This exercise concerns the BMC domain-containing protein, from Bacteria, and a nanobody meant to bind it.

Target sequence, numbered from 1: MGKAYGFFEIPSVTAAVVALDIMCKTAEVEMVTWEKKLGGRLVTIVIRGDVSAVKQAMEAAQEGGIKQPVVQVVIPNPHEEILKLVWQSANRVIS

Starting nanobody, the first template, numbered straight through from 1: EVQLVESGGGVVQPGGSLRLSCVASRITFSSRHYAWYRQTPGNQRDWLATITPRGTTYYADSVKGRFTVSRDNAKNTVYLQMNSLRPEDTALYYCRDKDYDYWGQGTLVTVSS

Predicted complex (target, then binder):
């Protein structure tokens, strides 16, 4: 069964850590990767799980985090080209 | 040492209701996230609901509208109110502390006609 992927872009590494902590404590989701841009001033967290779990995790992080996300999206069962990019990123981060 | 103990499981007819309890010991209960899961033989544990320290609740689609999670900080207890029960709700129900990843031993719910 396909998973949903949540992309949560936020303007600070520390805010990203707080958001991720909330996400993982709220619902059954797991971190796939993160991408830091602009020297860490823009961070995209990628999580995955069932659609409902991912949506609720990101909602909780938006409401309870220390900064607001710049953009966020949930993509149910993403196209394989999206998965390729995400997992290539994960391989670099997780080693 | 932290312990989570579930209770309230039993046998109930379809359409019936049951309230599960999860008592936490020796912890700062009010600051933690608690979740309910269930498991059927041969399957992974399914997430059902979470309650935050502030009392905000989140639910899996399969139980939304029928199950309600709540907490009583004075009693260090989390509840799962299960209404409109169906045979597919038959499972072993677990409580989980999401901050420290502790699990209870589970309480069995059987829904049969």
């Amino acid at each position: 069964m396909g998973k949903a992927y949540g992309f949560f872009e936020i303007p600070s590494v520390t805010a990203a850590v707080v958001a991720l902590d909330i996400m993982c404590k709220t619902a059954e989701v797991e971190m796939v990767t993160w991408e830091k841009k602009l020297g860490g001033r823009l961070v995209t967290i990628v999580i995955r799980g069932d659609v409902s779990a991912v949506k609720q995790a990101m909602e909780a992080a938006q409401e309870g985090g220390i900064k607001q996300p710049v953009v966020q999206v949930v993509i149910p069962n993403p196209h394989e080209e999206i998965l390729k990019l995400v997992w290539q990123s994960a391989n670099r981060v997780i080693s | 040492e932290v312990q989570l103990v579930e209770s309230g499981g039993g046998v109930v007819q379809p359409g019936g209701s049951l309230r599960l309890s999860c008592v936490a010991s020796r912890i700062t209960f009010s600051s933690r996230h608690y979740a309910w899961y269930r498991q059927t033989p041969g399957n992974q544990r399914d997430w059902l609901a979470t309650i935050t320290p502030r009392g905000t609740t989140y639910y899996a689609d399969s139980v939304k509208g029928r199950f309600t999670v709540s907490r009583d900080n004075a009693k260090n207890t989390v509840y799962l109110q299960m209404n409109s029960l169906r045979p597919e709700d038959t499972a072993l129900y677990y409580c989980r502390d999401k901050d420290y990843d502790y699990w209870g031993q589970g309480t069995l719910v059987t829904v049969s006609s």

All structures and outcomes below are computed, not measured: they come from predicted models judged at the binding interface.

## Round 1: His33Tyr and Thr56Asn

Two mutations arrive together. In CDR1, His33 becomes Tyr, a larger aromatic side chain. In CDR2, Thr56 becomes Asn, trading one small polar group for another. Does the pair help the nanobody?

Result: The pair makes a better predicted binder, and both mutations are carried into the template. His33 packs against the target's Lys25, and Tyr33 does the same. Tyr's broader aromatic surface may suit the long Lys side chain better, but position 56 has no steady target contact before or after, and the two mutations are not separated. The gain comes even though the binder's Lys98 loses its salt bridge with the target's Glu28.

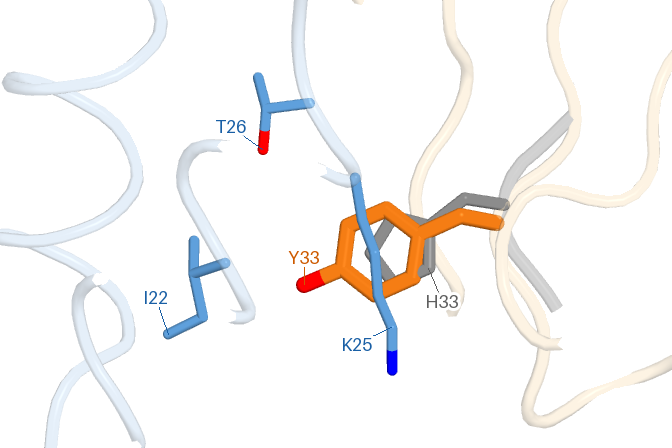
His33Tyr beside the target's Ile22, Lys25 and Thr26, with the old side chain in gray, the new one in orange and the target's residues in blue. Only one of the repeated predictions is pictured each time, with dashes for its possible hydrogen bonds; some don't hold up in repeat predictions, and the text doesn't count them.

## Round 2: Thr50Lys and Tyr58Phe

Both mutations fall in CDR2. Thr50 becomes Lys, which is longer and positively charged, while Tyr58 becomes Phe, which keeps the ring but drops the hydroxyl. Can the template absorb both?

Result: The pair is predicted to be strongly damaging, and the template stays as it was. In the template, the Thr50 side chain hydrogen-bonds to the backbone of the target's Thr26 and packs against that residue, while Tyr58 packs on Thr26, Gln56 and Ala60. The model of the variant is too uncertain to show what replaces these contacts. A long, charged Lys may fit poorly where a small hydroxyl sits, but this round cannot divide the blame.

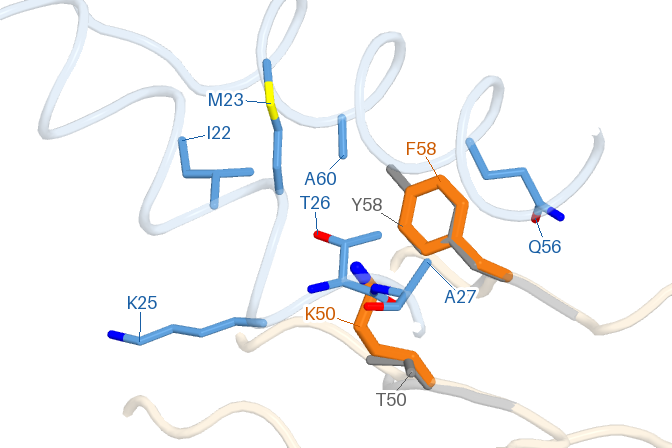
Thr50Lys and Tyr58Phe laid onto the earlier design's pose, near the target's Thr26, Gln56 and Ala60.

## Round 3: Tyr33Val, Tyr58Phe and Arg96Phe

Three positions change: Tyr33 in CDR1 becomes the small, greasy Val, Tyr58 in CDR2 becomes Phe, and Arg96 in CDR3 gives up its positive charge for an aromatic ring. What happens to predicted binding?

Result: This is a much poorer predicted binder, so none of the three is kept. The template has Tyr33 against the target's Lys25, Tyr58 across Thr26, Gln56 and Ala60, and Arg96 in only marginal contact with Glu28. No reliable placement emerges for the new side chains. Val offers far less surface than Tyr and no aromatic ring, which may matter beside Lys25, though the three effects remain entangled.

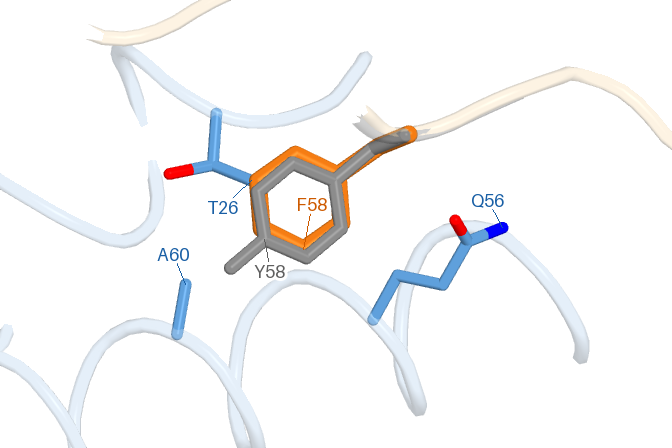
Tyr58Phe laid onto the earlier design's pose, beside the target's Thr26, Gln56 and Ala60.

## Round 4: Tyr33Arg

Here one CDR1 residue changes alone: Tyr33 becomes Arg, long, flexible and positively charged. Is that a fair trade for an aromatic ring?

Result: The predicted effect is negative, and Tyr33 stays. Arg33 still packs on the target's Lys25, as Tyr33 does, but it now brings one positive charge close to another. That repulsion is a likely reason for the decline. Nearby, the binder's Tyr37 no longer packs on Glu28, and its Asp99 no longer packs on Lys25.

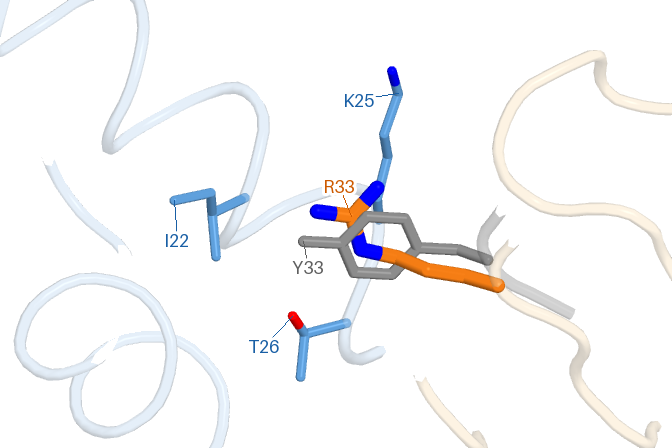
Tyr33Arg beside the target's Ile22, Lys25 and Thr26.

## Round 5: Tyr58Ile and Asp99Asn

In CDR2, Tyr58 becomes Ile, which is greasy but not aromatic. In CDR3, Asp99 becomes Asn, similar in size but without the negative charge. How much do these changes matter?

Result: A great deal: the pair is a much poorer predicted binder, and the template is unchanged. Tyr58 packs on the target's Thr26, Gln56 and Ala60, whereas Ile58 reaches only the first two. Asp99 forms a salt bridge with Lys25 and packs on it, whereas Asn99 only packs. Losing that charge pairing probably hurts, though Ile58 may share the blame. A new salt bridge between the binder's Lys98 and Glu28 does not make up for it.

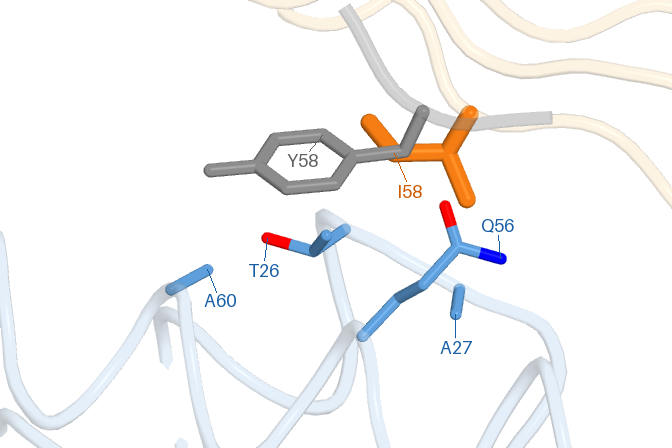
Tyr58Ile beside the target's Thr26, Ala27, Gln56 and Ala60.

## Round 6: Tyr33Asp, Thr50Tyr and Lys98Thr

One residue changes in each CDR. Tyr33 becomes the small, negatively charged Asp, Thr50 becomes the bulky Tyr, and Lys98 becomes the short, neutral Thr. Does the combination hold up?

Result: The trio is predicted to be strongly damaging, and all three mutations are dropped. They replace Tyr33, which packs on the target's Lys25; Thr50, which bonds to the backbone of Thr26; and Lys98, whose side chain bonds to the backbone of Cys24 while packing on Lys25. The model is not sure enough of its new arrangement to show which loss counts most. Asp33 would carry a charge opposite to Lys25's, so opposite charge alone evidently does not rescue this combination.

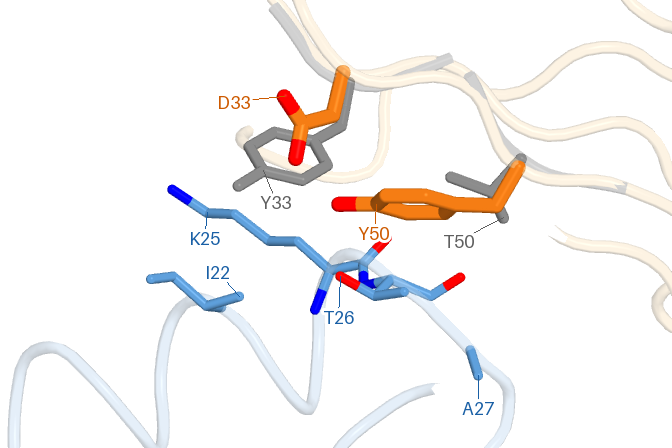
Tyr33Asp and Thr50Tyr laid onto the earlier design's pose, near the target's Ile22, Lys25, Thr26 and Ala27.

## Round 7: Arg32Tyr, Lys98Arg and Asp99Asn

In CDR1, Arg32 becomes Tyr. In CDR3, Lys98 becomes Arg, which keeps the positive charge, and Asp99 becomes Asn, which loses the negative one. Where does that leave the design?

Result: It is a poorer predicted binder, and the template stands. Position 32 has no steady target contact in either version. Arg98 keeps what Lys98 has, a hydrogen bond to the backbone of the target's Cys24 and packing on Lys25. The visible loss is at position 99, where Asp's salt bridge and packing with Lys25 shrink to a faint touch from Asn. The missing charge is the likeliest cause, though not an isolated one.

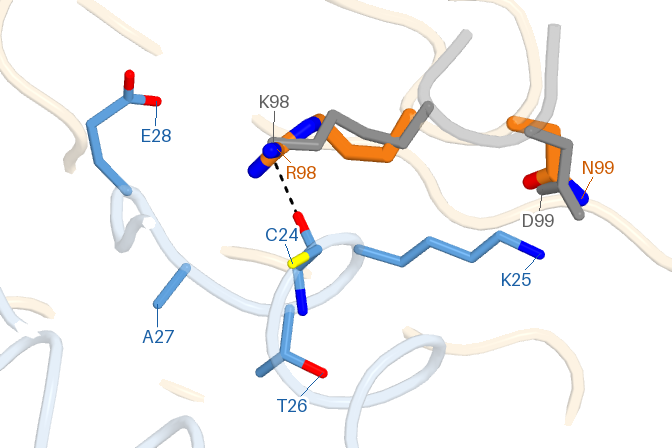
Lys98Arg and Asp99Asn beside the target's Cys24, Lys25 and Glu28.

## Round 8: Ser31Thr

A single CDR1 mutation adds one methyl group: Ser31 becomes Thr. Is so small a change felt?

Result: Hardly, since the mutation is predicted to be tolerated with no real change, and the template keeps Ser31. Neither side chain has a steady contact with the target, which fits a neutral outcome. The binder's Lys98 does pick up a salt bridge with Glu28, yet the design fares no better for it. One extra contact in a model is not automatically a gain.

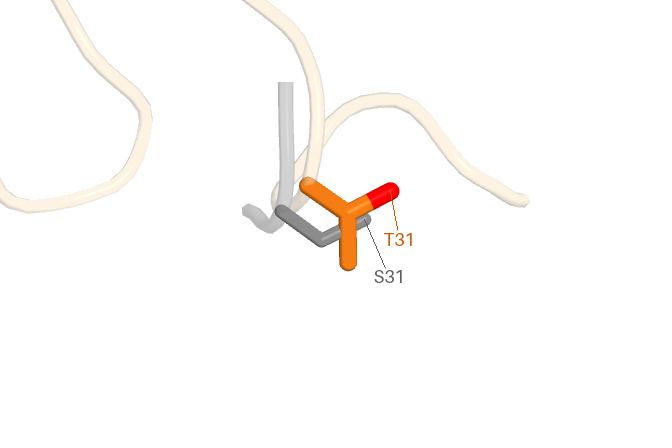
Ser31Thr, with no target residue close enough to be drawn.

## Round 9: Tyr33Phe and Tyr58Asn

Tyr33 in CDR1 becomes Phe, losing only its hydroxyl. Tyr58 in CDR2 becomes Asn, losing its ring altogether. Which way does the prediction move?

Result: Sharply down. This is a much poorer predicted binder, and both Tyr residues remain. Tyr33 packs on the target's Lys25, and Tyr58 spreads over Thr26, Gln56 and Ala60. The variant's own contacts cannot be read with confidence. Asn is small and polar, so it probably cannot cover the surface that Tyr58 covers, but the contribution of Phe33 stays unknown.

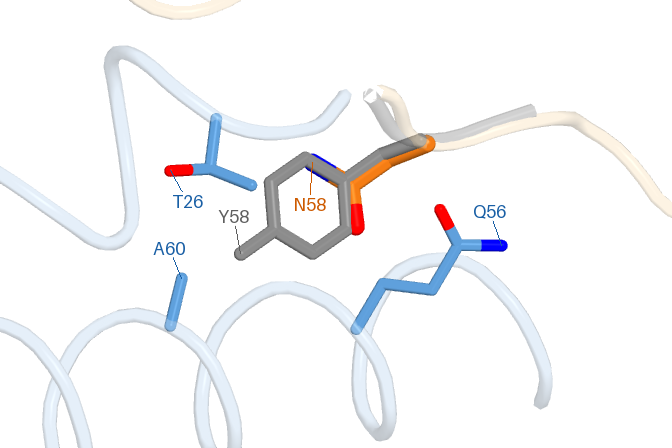
Tyr58Asn beside the target's Thr26, Gln56 and Ala60.

## Round 10: Lys98Gly and Asp99Asn

Two neighbours in CDR3 change. Lys98 becomes Gly, which has no side chain to speak of, and Asp99 becomes Asn. Can the loop do without both charges?

Result: The predicted effect is strongly negative, and the template keeps Lys98 and Asp99. Lys98 bonds through its side chain to the backbone of the target's Cys24 and packs on Lys25, and Asp99 pairs with Lys25 by charge. Gly98 cannot offer a side-chain bond, and Asn99 cannot offer a charge, so both changes may contribute. The modelled pose is too doubtful to say more.

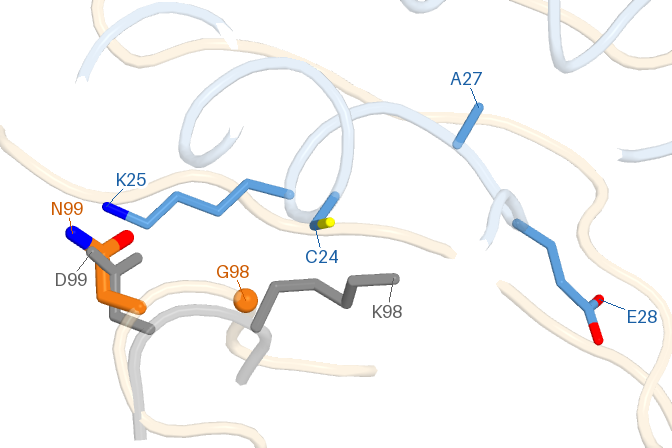
Lys98Gly and Asp99Asn beside the target's Cys24, Lys25 and Glu28.

## Round 11: Tyr58Phe and Asp99Met

Tyr58 in CDR2 becomes Phe again, this time alongside Asp99 in CDR3 becoming Met, which is greasy and uncharged. Does the new pairing work?

Result: No: it is predicted to be strongly damaging and is set aside. The template's Tyr58 packs on the target's Thr26, Gln56 and Ala60, and its Asp99 both packs on Lys25 and forms a salt bridge with it. Met99 could at best keep the packing, so the lost charge is a plausible cause. With no trustworthy pose and two mutations, that remains an inference.

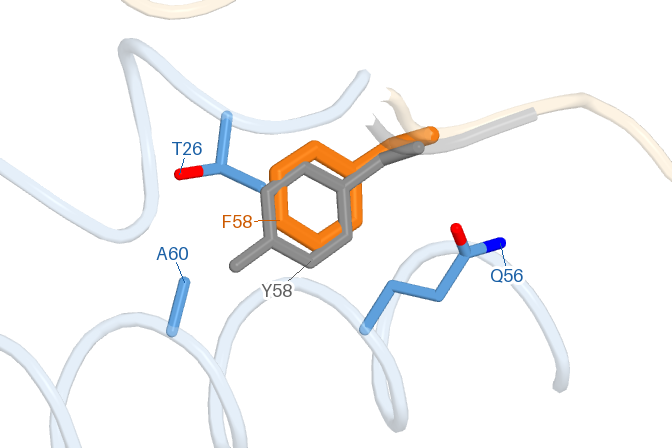
Tyr58Phe beside the target's Thr26, Gln56 and Ala60.

## Round 12: Tyr34Phe

In CDR1, Tyr34 becomes Phe, so one hydroxyl disappears and nothing else changes. Does the interface notice?

Result: Apparently not. The mutation is tolerated, with predicted binding about level, and the template retains Tyr34. This residue has no steady contact with the target in either form, so losing its hydroxyl removes nothing visible from the interface. Compare position 33 next door, which does touch Lys25.

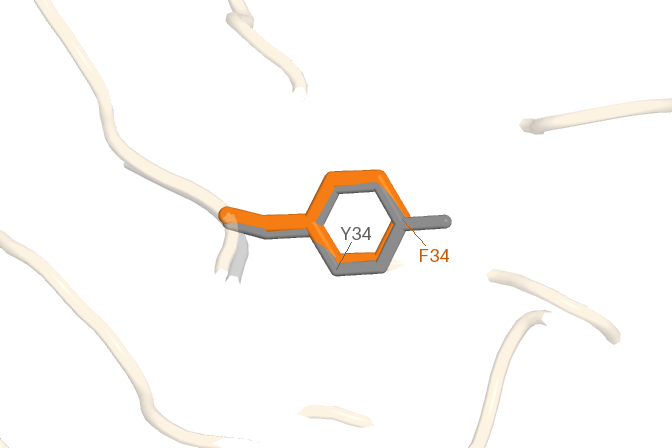
Tyr34Phe, with no target residue close enough to be drawn.

## Round 13: Tyr58Gln and Asp99Arg

Tyr58 in CDR2 becomes Gln, polar and not aromatic. Asp99 in CDR3 becomes Arg, turning a negative charge into a positive one. What should a reader expect?

Result: The pair is a much poorer predicted binder, and neither mutation is adopted. Tyr58's packing on the target's Thr26, Gln56 and Ala60 is at stake, as is Asp99's salt bridge with Lys25. Arg99 would put like charge near Lys25, a probable source of repulsion, while Gln58 lacks an aromatic ring. The model settles on no dependable arrangement, so their shares cannot be told apart.

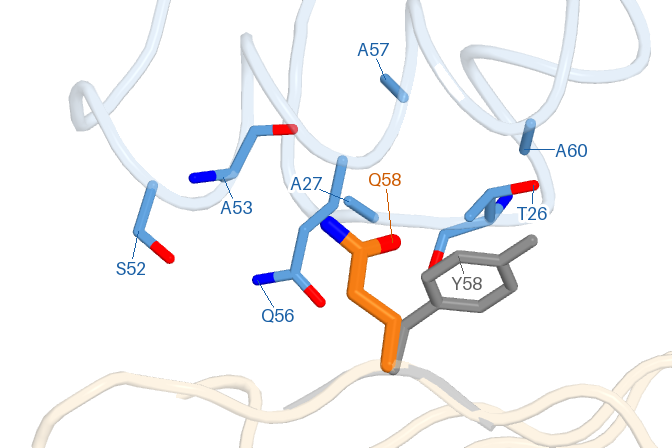
Tyr58Gln laid onto the earlier design's pose, near the target's Thr26, Gln56 and Ala60.

## Round 14: Tyr33Gln, Tyr59Thr and Lys98Trp

Tyr33 in CDR1 becomes Gln, Tyr59 in CDR2 becomes Thr, and Lys98 in CDR3 becomes Trp, the bulkiest side chain of all. Do they work as a set?

Result: As a set they are predicted to be strongly damaging, and the template does not move. Tyr33 packs on the target's Lys25, Tyr59 hydrogen-bonds to Gln56 through its own backbone, and Lys98 bonds to the backbone of Cys24 and packs on Lys25. Trp98 lacks the positive charge and flexible reach of Lys, which may be part of the problem. The uncertain pose leaves the rest open.

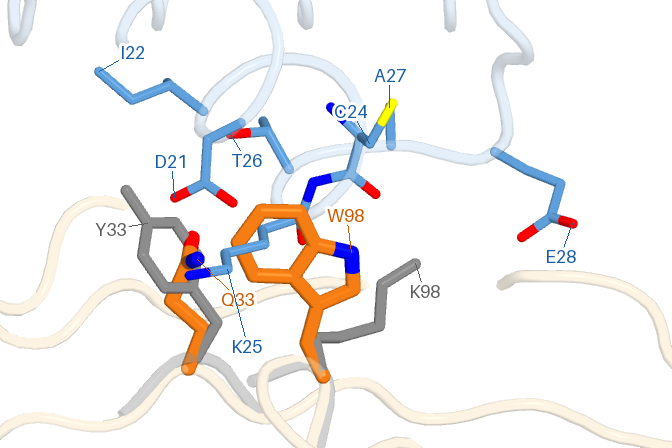
Tyr33Gln and Lys98Trp laid onto the earlier design's pose, near the target's Cys24, Lys25 and Glu28.

## Round 15: Thr52Asn

One CDR2 residue changes: Thr52 becomes Asn, another modest polar side chain. Is there anything to gain or lose?

Result: There is a gain. The mutation is predicted to be advantageous, and Asn52 joins the template. Neither Thr52 nor Asn52 has a steady target contact, so any benefit is indirect. The binder's Lys98 regains a salt bridge with the target's Glu28, but the same contact appeared with Ser31Thr without improving matters. The contacts therefore do not fully explain this result.

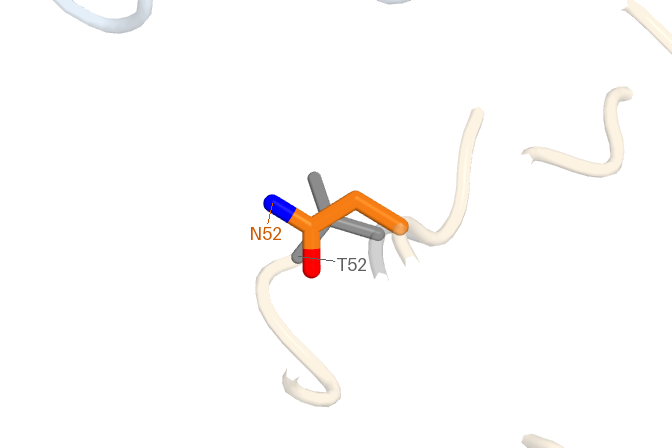
Thr52Asn, with no target residue close enough to be drawn.

## Round 16: Thr28Asp, Ser31Thr and Arg32Ile

Three CDR1 mutations come together. Thr28 becomes the negatively charged Asp, Ser31 becomes Thr, and Arg32 exchanges its positive charge for the greasy Ile. How does the new loop perform?

Result: It makes a better predicted binder, and all three mutations enter the template. None of these positions has a steady target contact before or after. The changes appear elsewhere on the binder: Trp47 now also packs on the target's Gln56, Tyr58 gains a hydrogen bond to Glu63, and Asp61 bonds to Ser52 through its backbone instead of its side chain. Ser31Thr was neutral alone in an earlier template, which hints at the other two, but nothing here isolates them.

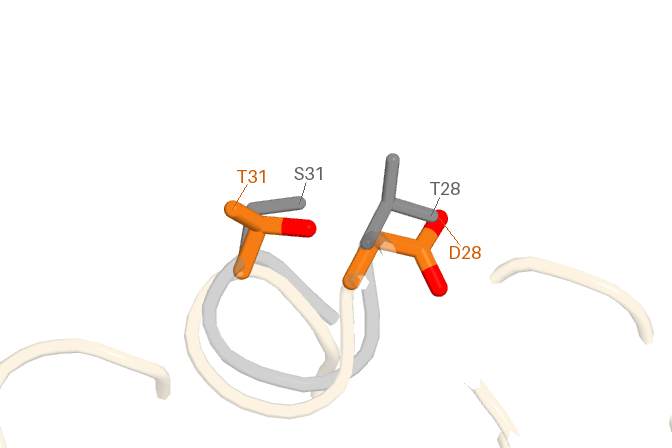
Thr28Asp and Ser31Thr, with no target residue close enough to be drawn.

## Round 17: Tyr33Arg

Tyr33Arg returns, alone again, but on a template that now carries a different CDR1 and Asn52. Does the new setting alter the answer?

Result: It does not reverse it. The mutation is predicted to be strongly damaging, a larger drop than before, and Tyr33 stays. Tyr33 now packs on both Lys25 and Thr26 of the target, so there is more to lose. Like charge near Lys25 again offers a sensible explanation, although this time the position of Arg33 is not modelled with confidence.

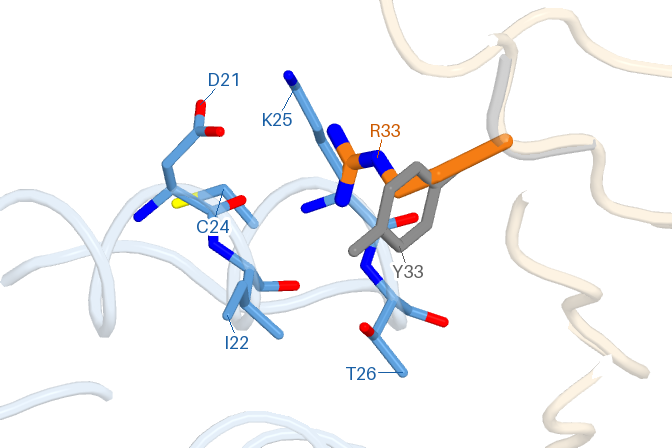
Tyr33Arg laid onto the earlier design's pose, near the target's Ile22, Lys25 and Thr26.

## Round 18: Tyr58Phe

Tyr58Phe has so far come only with partners. Now it stands alone in CDR2: the ring remains and the hydroxyl goes. What does the hydroxyl contribute?

Result: Little that the prediction can detect. The mutation is tolerated, with no clear change, and the template keeps Tyr58. Phe58 loses the hydrogen bond to the target's Glu63 but still packs on Thr26, Gln56 and Ala60. The ring's packing therefore seems to matter more than the hydroxyl. It also makes the partners likelier culprits in the earlier losses with Phe58, though those were seen in an older template.

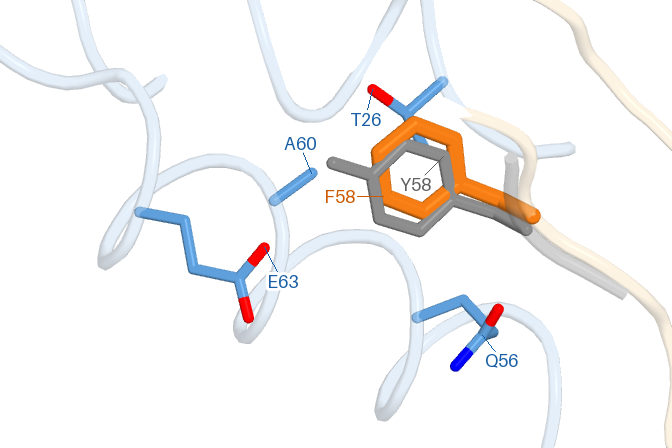
Tyr58Phe beside the target's Thr26, Gln56, Ala60 and Glu63.

The best design overall is the template left by Round 16, with Asp28, Thr31, Ile32, Tyr33, Asn52 and Asn56. It is a far better predicted binder than the starting nanobody.

Final nanobody sequence: EVQLVESGGGVVQPGGSLRLSCVASRIDFSTIYYAWYRQTPGNQRDWLATINPRGNTYYADSVKGRFTVSRDNAKNTVYLQMNSLRPEDTALYYCRDKDYDYWGQGTLVTVSS

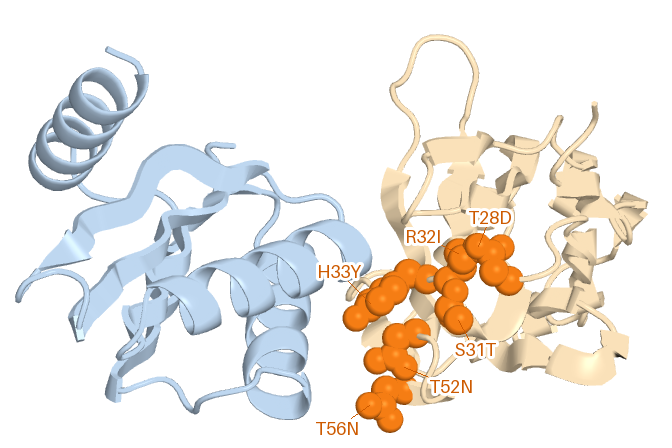
The whole final complex, with the target in pale blue, the binder in pale orange and the side chains that differ from the start shown as orange spheres.

## What this target wants from a binder

The predictions favor a nanobody that treats the target's Lys25 as a centrepiece. At position 33 they favor Tyr, which packs on Lys25. Arg is the clear choice to avoid, having failed alone twice. Val, Asp, Phe and Gln also appeared in losing designs, but always with other mutations, so their individual costs are unknown.

At position 99, a negative charge looks valuable because Asp pairs with Lys25. Every design with Asn, Met or Arg there fared worse, though never as a lone change. At position 98, a long, positively charged side chain suits the backbone of Cys24 and the nearby Glu28. Arg preserves the main Lys contacts, while Gly, Thr and Trp came only in strongly damaging combinations.

In CDR2, position 58 calls for an aromatic ring over Thr26, Gln56 and Ala60. Phe can stand in for Tyr in the final setting, whereas Ile, Asn and Gln are doubtful. Thr50 is best left small and able to bond to the backbone of Thr26, since Lys and Tyr both featured in poor combinations.

Tyr37, Trp47 and Asp61 also contribute predicted contacts with Glu28, the Ala27 to Gln56 region and Ser52, but no substitutions probe them. Arg96 and Tyr59 were changed only in company, so keeping them is the cautious choice.

Finally, positions without direct contact still deserve attention. Asn52 is predicted to help on its own, and the CDR1 trio helps as a group, yet the contacts do not fully say why.